# Binding the helix and edge strand of HypA

A histidine near the end of a helix stood out at this site on the bacterial hydrogenase maturation factor HypA, offering both a ring to pack against and nitrogens for hydrogen bonds. Beside the helix ran the target's C-terminal strand.

Target sequence: MHEMSIAQGILDIVLKTATEHSAVKVTYIKLLIGQMTQVEPESLTFGFAVLSAGTIADGAKIDITIVPLVGKCSSCEEQFTVERYSFLCPHCHSANVTVVSGRELAVDYLEVE

Starting minibinder, 63 residues: QLEYMIIKVYRKKPDGTIVSIVIIEVDDDGDVEIVAVLPAPVLNEDEEKRLEERAERLVEALQ

Predicted complex (target, then binder):
Amino acid sequence: MHEMSIAQGILDIVLKTATEHSAVKVTYIKLLIGQMTQVEPESLTFGFAVLSAGTIADGAKIDITIVPLVGKCSSCEEQFTVERYSFLCPHCHSANVTVVSGRELAVDYLEVE
Amino acid sequence: QLEYMIIKVYRKKPDGTIVSIVIIEVDDDGDVEIVAVLPAPVLNEDEEKRLEERAERLVEALQ
Repeated sequence: MHEMSIAQGILDIVLKTATEHSAVKVTYIKLLIGQMTQVEPESLTFGFAVLSAGTIADGAKIDITIVPLVGKCSSCEEQFTVERYSFLCPHCHSANVTVVSGRELAVDYLEVE
Repeated sequence: QLEYMIIKVYRKKPDGTIVSIVIIEVDDDGDVEIVAVLPAPVLNEDEEKRLEERAERLVEALQ
């Protein structure tokens, strides 16, 4: 899945968003990418640069924040960072855990001219 | 598959001065809608900070 498909999806959103505002250049893209996507930031950045060449997003700086995988125990309500994809509450050892964050695939903000 | 998102679009001059911040909603189908436009005349550093705080509060309210 991967970084090229994700880069294409991001580019589509960036271009659609920017053209709705009559922007002539996209200079900066802030991304929130969840840990569960297993996206490699350098691979995503490279793929985006390839796909964006010749568009108004050509040369834009890409800033990626990897959002950590956080679970919430339904038994004791504690939130915790999930280690090694182990979905066990470290407080009460319940496996009744839901994912609170770490699945993001989103554009946080753009800077345009 | 598509993620609902709220995007902040900072329109800037080449010197970095913020001209406006536009708040955009992207729905699950990928459709884009302008929710708010926060125009910014020439700003000093304190006014820029307040504008950005306004934008963040709007984003929080939409989520």

The binder's first strand paired with target D108, L110 and V112, while its sheet rested against the helix bearing target H21. All structures and binding effects described here, however plausible, were computed rather than measured. Each variant was made by mutating the best design so far.

## The paired strand and the scaffold behind it

The first variant changed K to M at position 8, Y to I at position 10 and K to V at position 12. The lysines had formed salt bridges with target D108 and E111, and the tyrosine had lain against target Y109 and E111. Against the starting design, these mutations were predicted to leave a far poorer binder. No reliable complex emerged, perhaps because strand pairing needed support from these side chains.

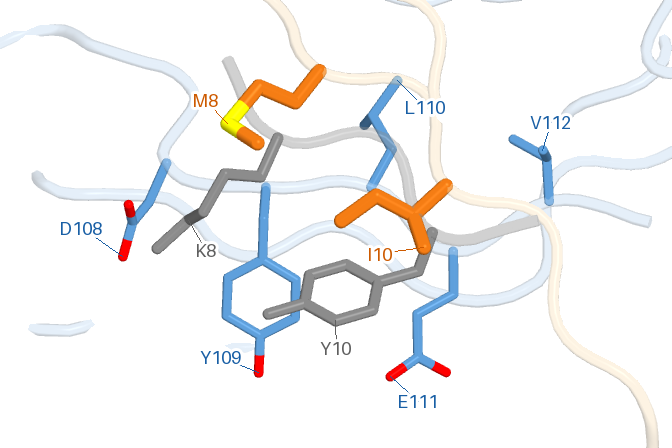
Y to I at position 10 and K to M at position 8, laid onto the earlier pose, with old side chains gray, new ones orange and target D108 to V112 blue. Here and below, any dashes link polar atoms that lie close in one sampled model; the discussion ignores those that don't recur across predictions.

Next came V to M at position 9, Y to A at position 10, I to N at position 24 and V to Y at position 32. The original residues had covered the target's strand and its helix at K16, T17 and H21. The combination made for a much worse predicted binder. Its placement was uncertain, and lost packing was one possible cause.

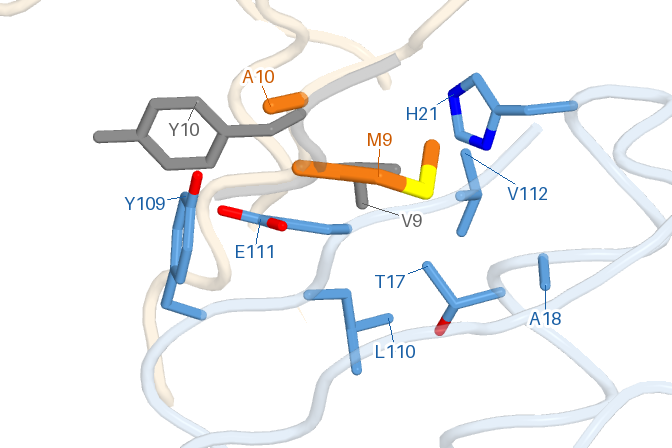
Y to A at position 10 and V to M at position 9, near target H21, Y109 and V112.

A to E at position 36 and E to P at position 45 altered residues with no lasting target contact. Predicted affinity stayed about as it was, and the starting design was retained. Neither replacement engaged the target, although packing shifted around target I10 and I13.

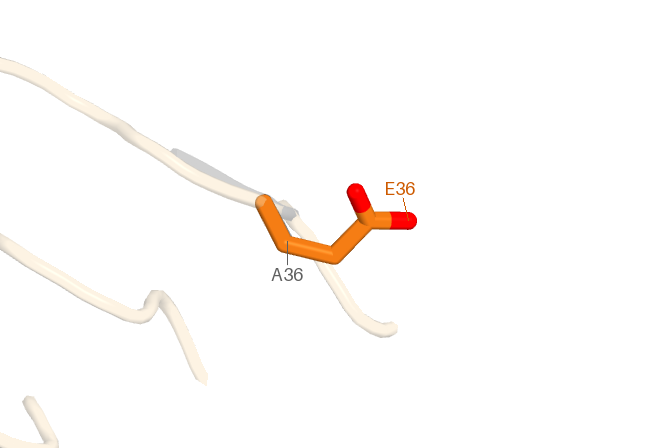
A to E at position 36, with no target residue close enough to draw.

K to R at position 8 was paired with S to D at position 20. The lysine had bridged to target D108 and touched target Y109; the serine had no steady partner. Once both mutations were in the sequence, computed affinity was higher, and they were carried forward. Arginine preserved the lysine's contacts, while binder L2, I7 and I34 gained packing on target I10, Y109 and E20, respectively. A closer overall fit may have helped, but neither mutation could be credited alone.

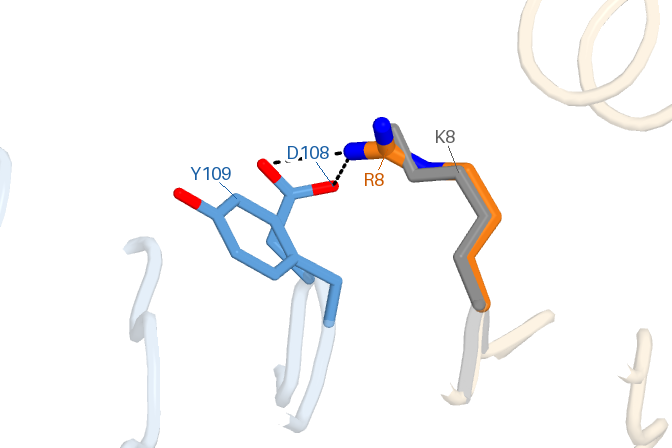
K to R at position 8, beside target D108 and Y109.

R to Y at position 8 and V to D at position 32 replaced the partner of target D108 and a valine resting on target K16 and E20. Relative to the best design so far, they sharply lowered predicted affinity. No dependable structure resulted. Removing a salt bridge and placing an acid near target E20 could both have hurt.

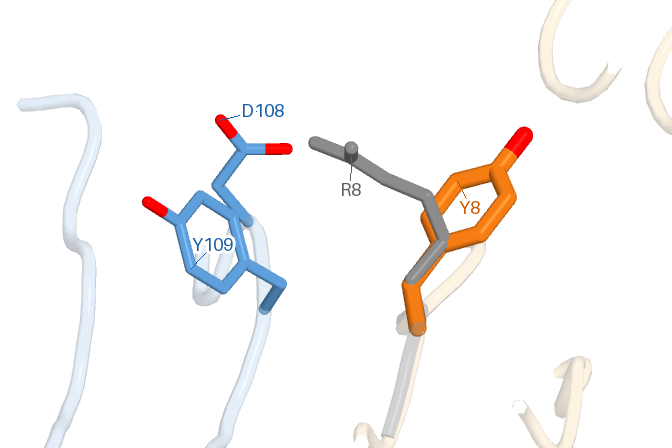
R to Y at position 8, beside target D108 and Y109.

## The N-terminal loop and the histidine's surroundings

Another variant combined E to R at position 3, V to A at position 19 and V to T at position 37. Only the glutamate had reached the target, grazing E104 and L105. The calculation suggested better binding, and all three mutations were kept. None of the new residues held a target contact, so the cause remained unclear, although binder V9 gained packing on target L110.

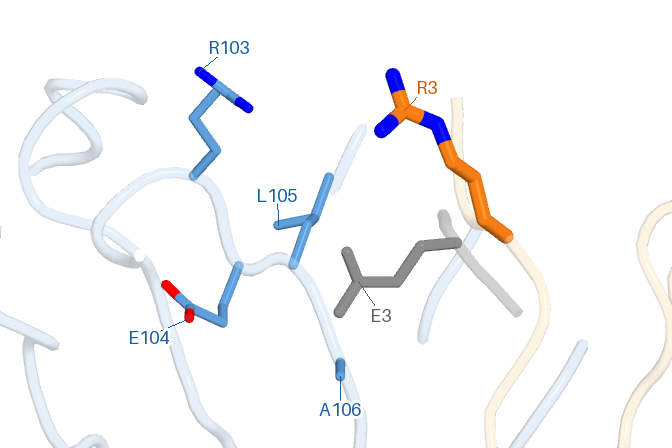
E to R at position 3, near target R103 to A106.

Q to V at position 1 accompanied R to Q at position 11, V to Y at position 32 and E to Y at position 33. The arginine had hydrogen-bonded to both the backbone and the side chain of target H21, and the valine had met target K16 and E20. The prediction was a far poorer binder. With no trustworthy pose, disrupted histidine bonds and crowding at the helix remained conjectures.

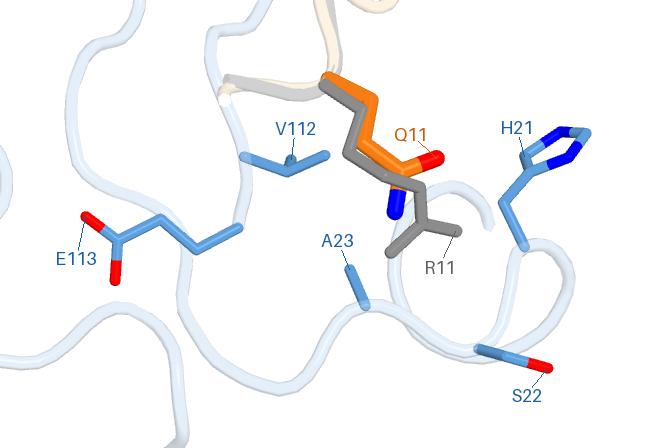
R to Q at position 11, near target H21, V112 and E113.

The next mutations were L to S at position 2, I to L at position 7, Y to F at position 10 and R to Y at position 11. The old residues had touched target I13, V107, Y109 and H21, respectively, among others. In the model, this made for a much worse binder. It could not be placed reliably, so the conservative substitutions could not be judged apart from the drastic ones.

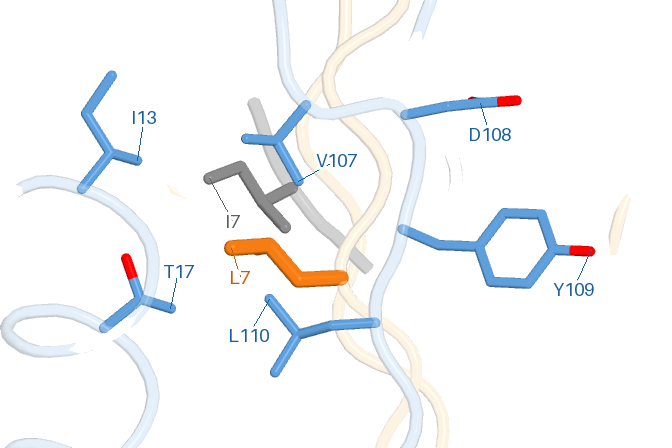
I to L at position 7, near target T17, V107 and Y109.

V to A at position 22 came with P to D at position 41, E to L at position 52 and L to I at position 58. Only the valine had contacted the target, at H21. Predicted affinity improved, and this became the best design so far. Alanine still touched the histidine, the other replacements stayed clear of the target, and binder I7 lost contact with target Y109. These contacts did not explain the gain.

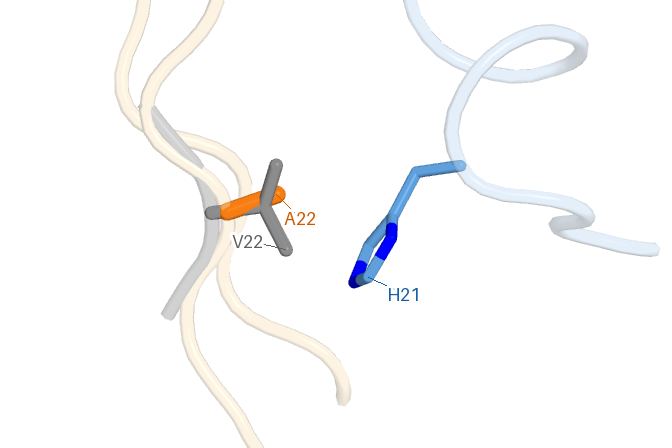
V to A at position 22, beside target H21.

D to N at position 29 and A to E at position 36 changed residues without steady target partners. With both in place, expected affinity was far lower. Neither new residue engaged the target, leaving the loss unexplained. The earlier tolerance of binder E36 cast suspicion on position 29, though that comparison involved a different background.

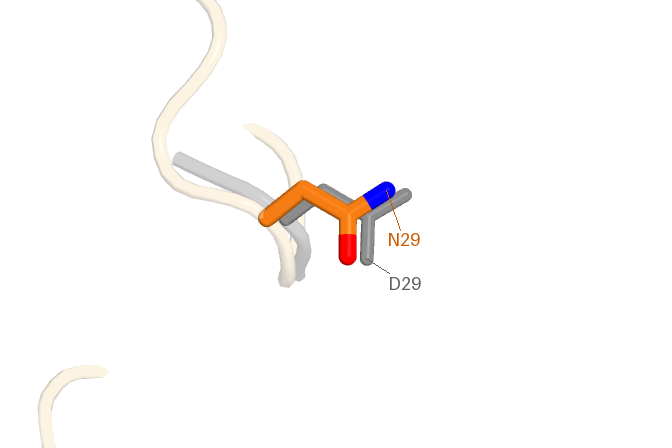
D to N at position 29, with no target residue close enough to draw.

L to T at position 2 and R to N at position 11 replaced a leucine lying on target G9, I13 and L105 and the arginine bonded to target H21. They lowered modelled affinity greatly. No convincing complex formed, possibly because the shorter side chains could not reach those partners.

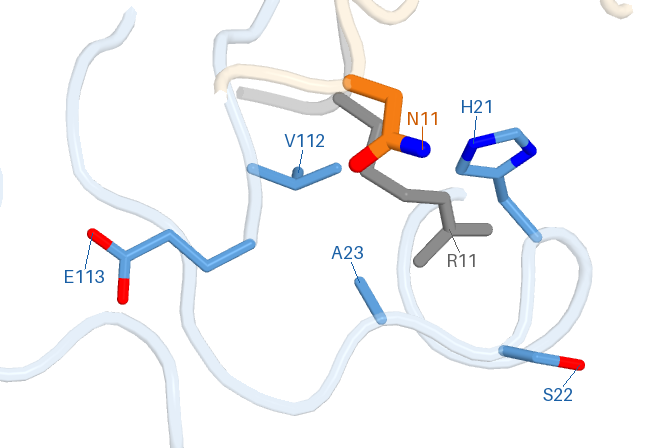
R to N at position 11, near target H21, V112 and E113.

## Across the sheet and its edge

R to Y at position 8 joined D to Y at position 20, I to H at position 24 and V to I at position 26. In that order, the old residues had bridged to target D108, hydrogen-bonded to target H21, rested on target T17 and E20, and brushed target I13 and T17. The calculation suggested much poorer binding. Strand pairing survived and contact with the histidine grew, but the salt bridge vanished, and binder L2, M5 and I7 each lost some packing. Those losses plausibly outweighed the gains.

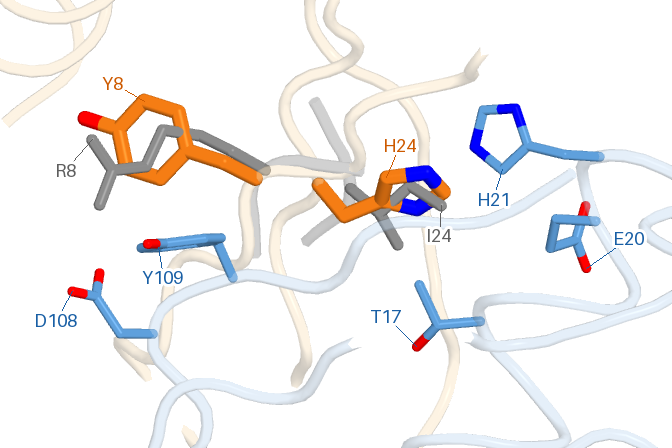
R to Y at position 8 and I to H at position 24, with target T17, E20, H21, D108 and Y109.

Then came Q to N at position 1, L to P at position 2, R to E at position 3 and Y to R at position 10. The glutamine and leucine had both touched target L105, and the tyrosine had covered target Y109 and E111. This was predicted to leave a far poorer binder. Its pose was unresolved, and lost packing in either loop or strand might have been responsible.

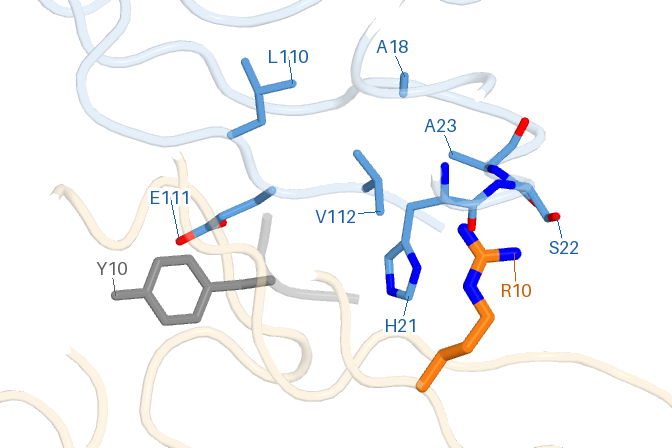
Y to R at position 10, laid onto the earlier pose, with target H21, E111 and V112.

M to V at position 5 and K to F at position 12 replaced a methionine nestled against target I13, A106 and V107 and the lysine paired with target E111. They made for a much worse predicted binder. No reliable contacts could be read, but valine's shorter reach and phenylalanine's lack of charge were reasonable suspects.

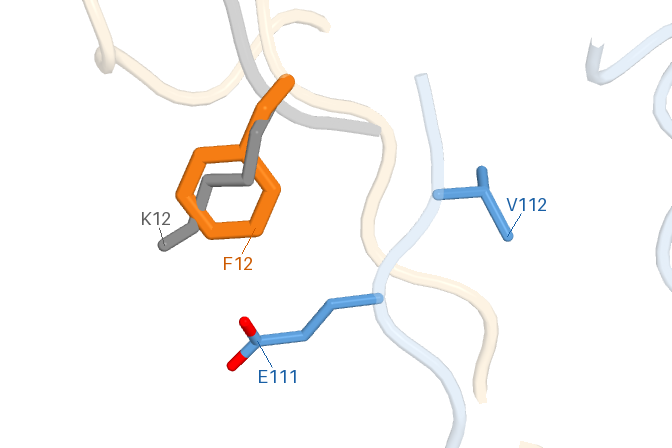
K to F at position 12, beside target E111 and V112.

Y to L at position 10, K to M at position 12 and I to Q at position 24 altered residues that had contacted target Y109 and E111 on the strand and target T17 and E20 on the helix. Computed affinity weakened greatly, and no credible pose remained. As in the other variants that replaced binder K12, losing its charge may have contributed.

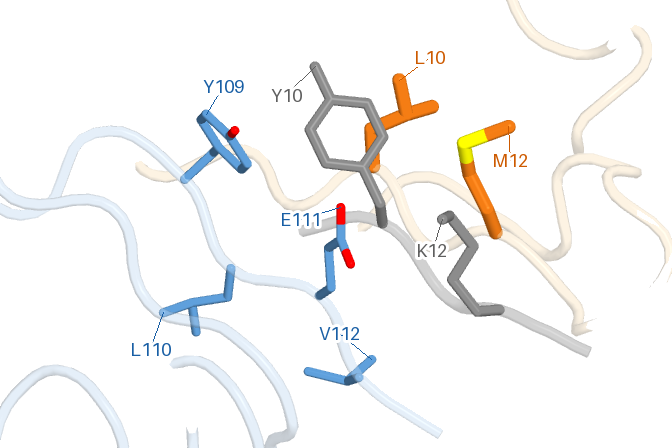
Y to L at position 10 and K to M at position 12, laid onto the earlier pose, with target Y109 to V112.

L to W at position 2 was combined with V to L at position 9 and A to T at position 22. The leucine had touched target G9, I13 and L105, and the other two had met target H21. With these mutations, predicted affinity was far lower. Tryptophan additionally reached target I6, I10 and A106, and threonine hydrogen-bonded to the histidine. However, binder I7, R11 and I24 lost packing, suggesting that the added bulk unsettled the sheet's fit.

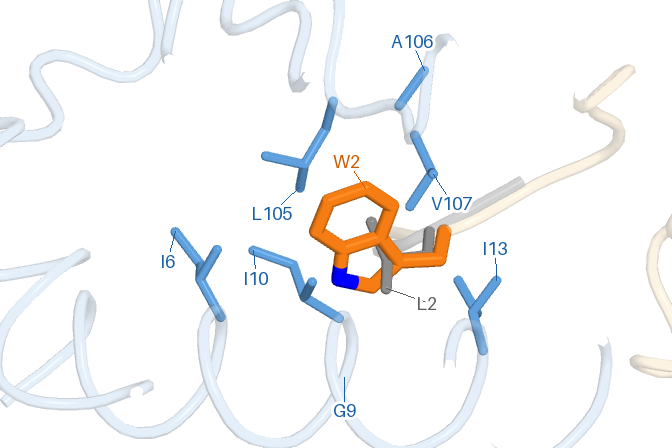
L to W at position 2, among target I6, G9, I10, I13 and L105.

L to I at position 2, I to K at position 7 and R to E at position 8 changed the leucine by target I13, the isoleucine on target T17 and V107, and the partner of target D108. They lowered predicted affinity far below that of the best design so far. The binder had no dependable placement; a buried lysine and repulsion from target D108 were possible reasons.

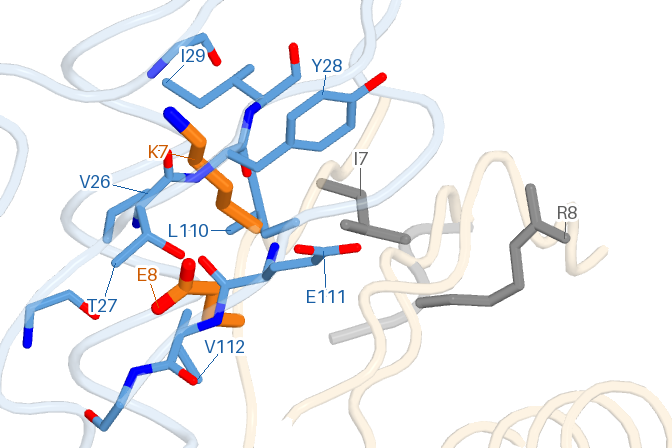
R to E at position 8 and I to K at position 7, laid onto the earlier pose, with target K25 to I29 and L110 to E113.

## The whole interface

The best design overall was the variant that introduced binder A22, D41, L52 and I58, having inherited R8, D20, R3, A19 and T37. It was predicted to bind far better than the start, with a confidently modelled interface.

Final sequence: QLRYMIIRVYRKKPDGTIADIAIIEVDDDGDVEIVATLPADVLNEDEEKRLLERAERIVEALQ

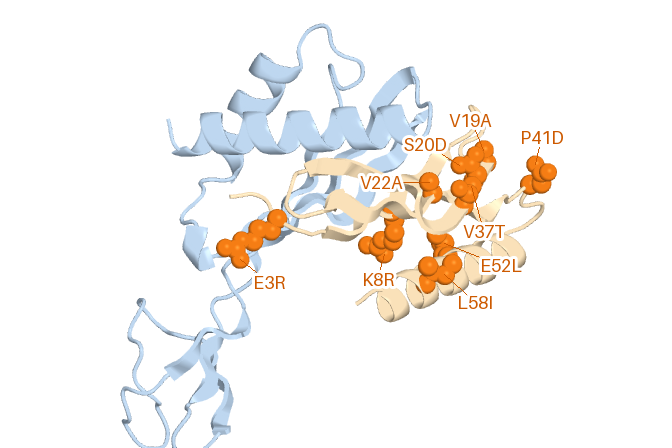
The final complex, with the target pale blue, the binder pale orange and side chains that differ from the start as orange spheres.

The predictions favored a binder strand paired with the target's edge strand, carrying positive side chains at positions 8 and 12 for target D108 and E111, and tyrosine at position 10 against target Y109. On the other face, they favored the hydrophobic binder residues L2, M5, I7 and V9 along the seam between the target's helix and strand. Target H21 was best served by hydrogen bonds from binder R11 and D20, with a small side chain at position 22, while binder I24, V32 and I34 covered the adjoining helix.

The predictions disfavored variants that removed the salt bridges, put polar groups in these hydrophobic positions, or added bulk at the expense of existing packing. Because mutations always came in groups, each positional preference remained an inference, and even changes away from the interface could alter predicted binding greatly.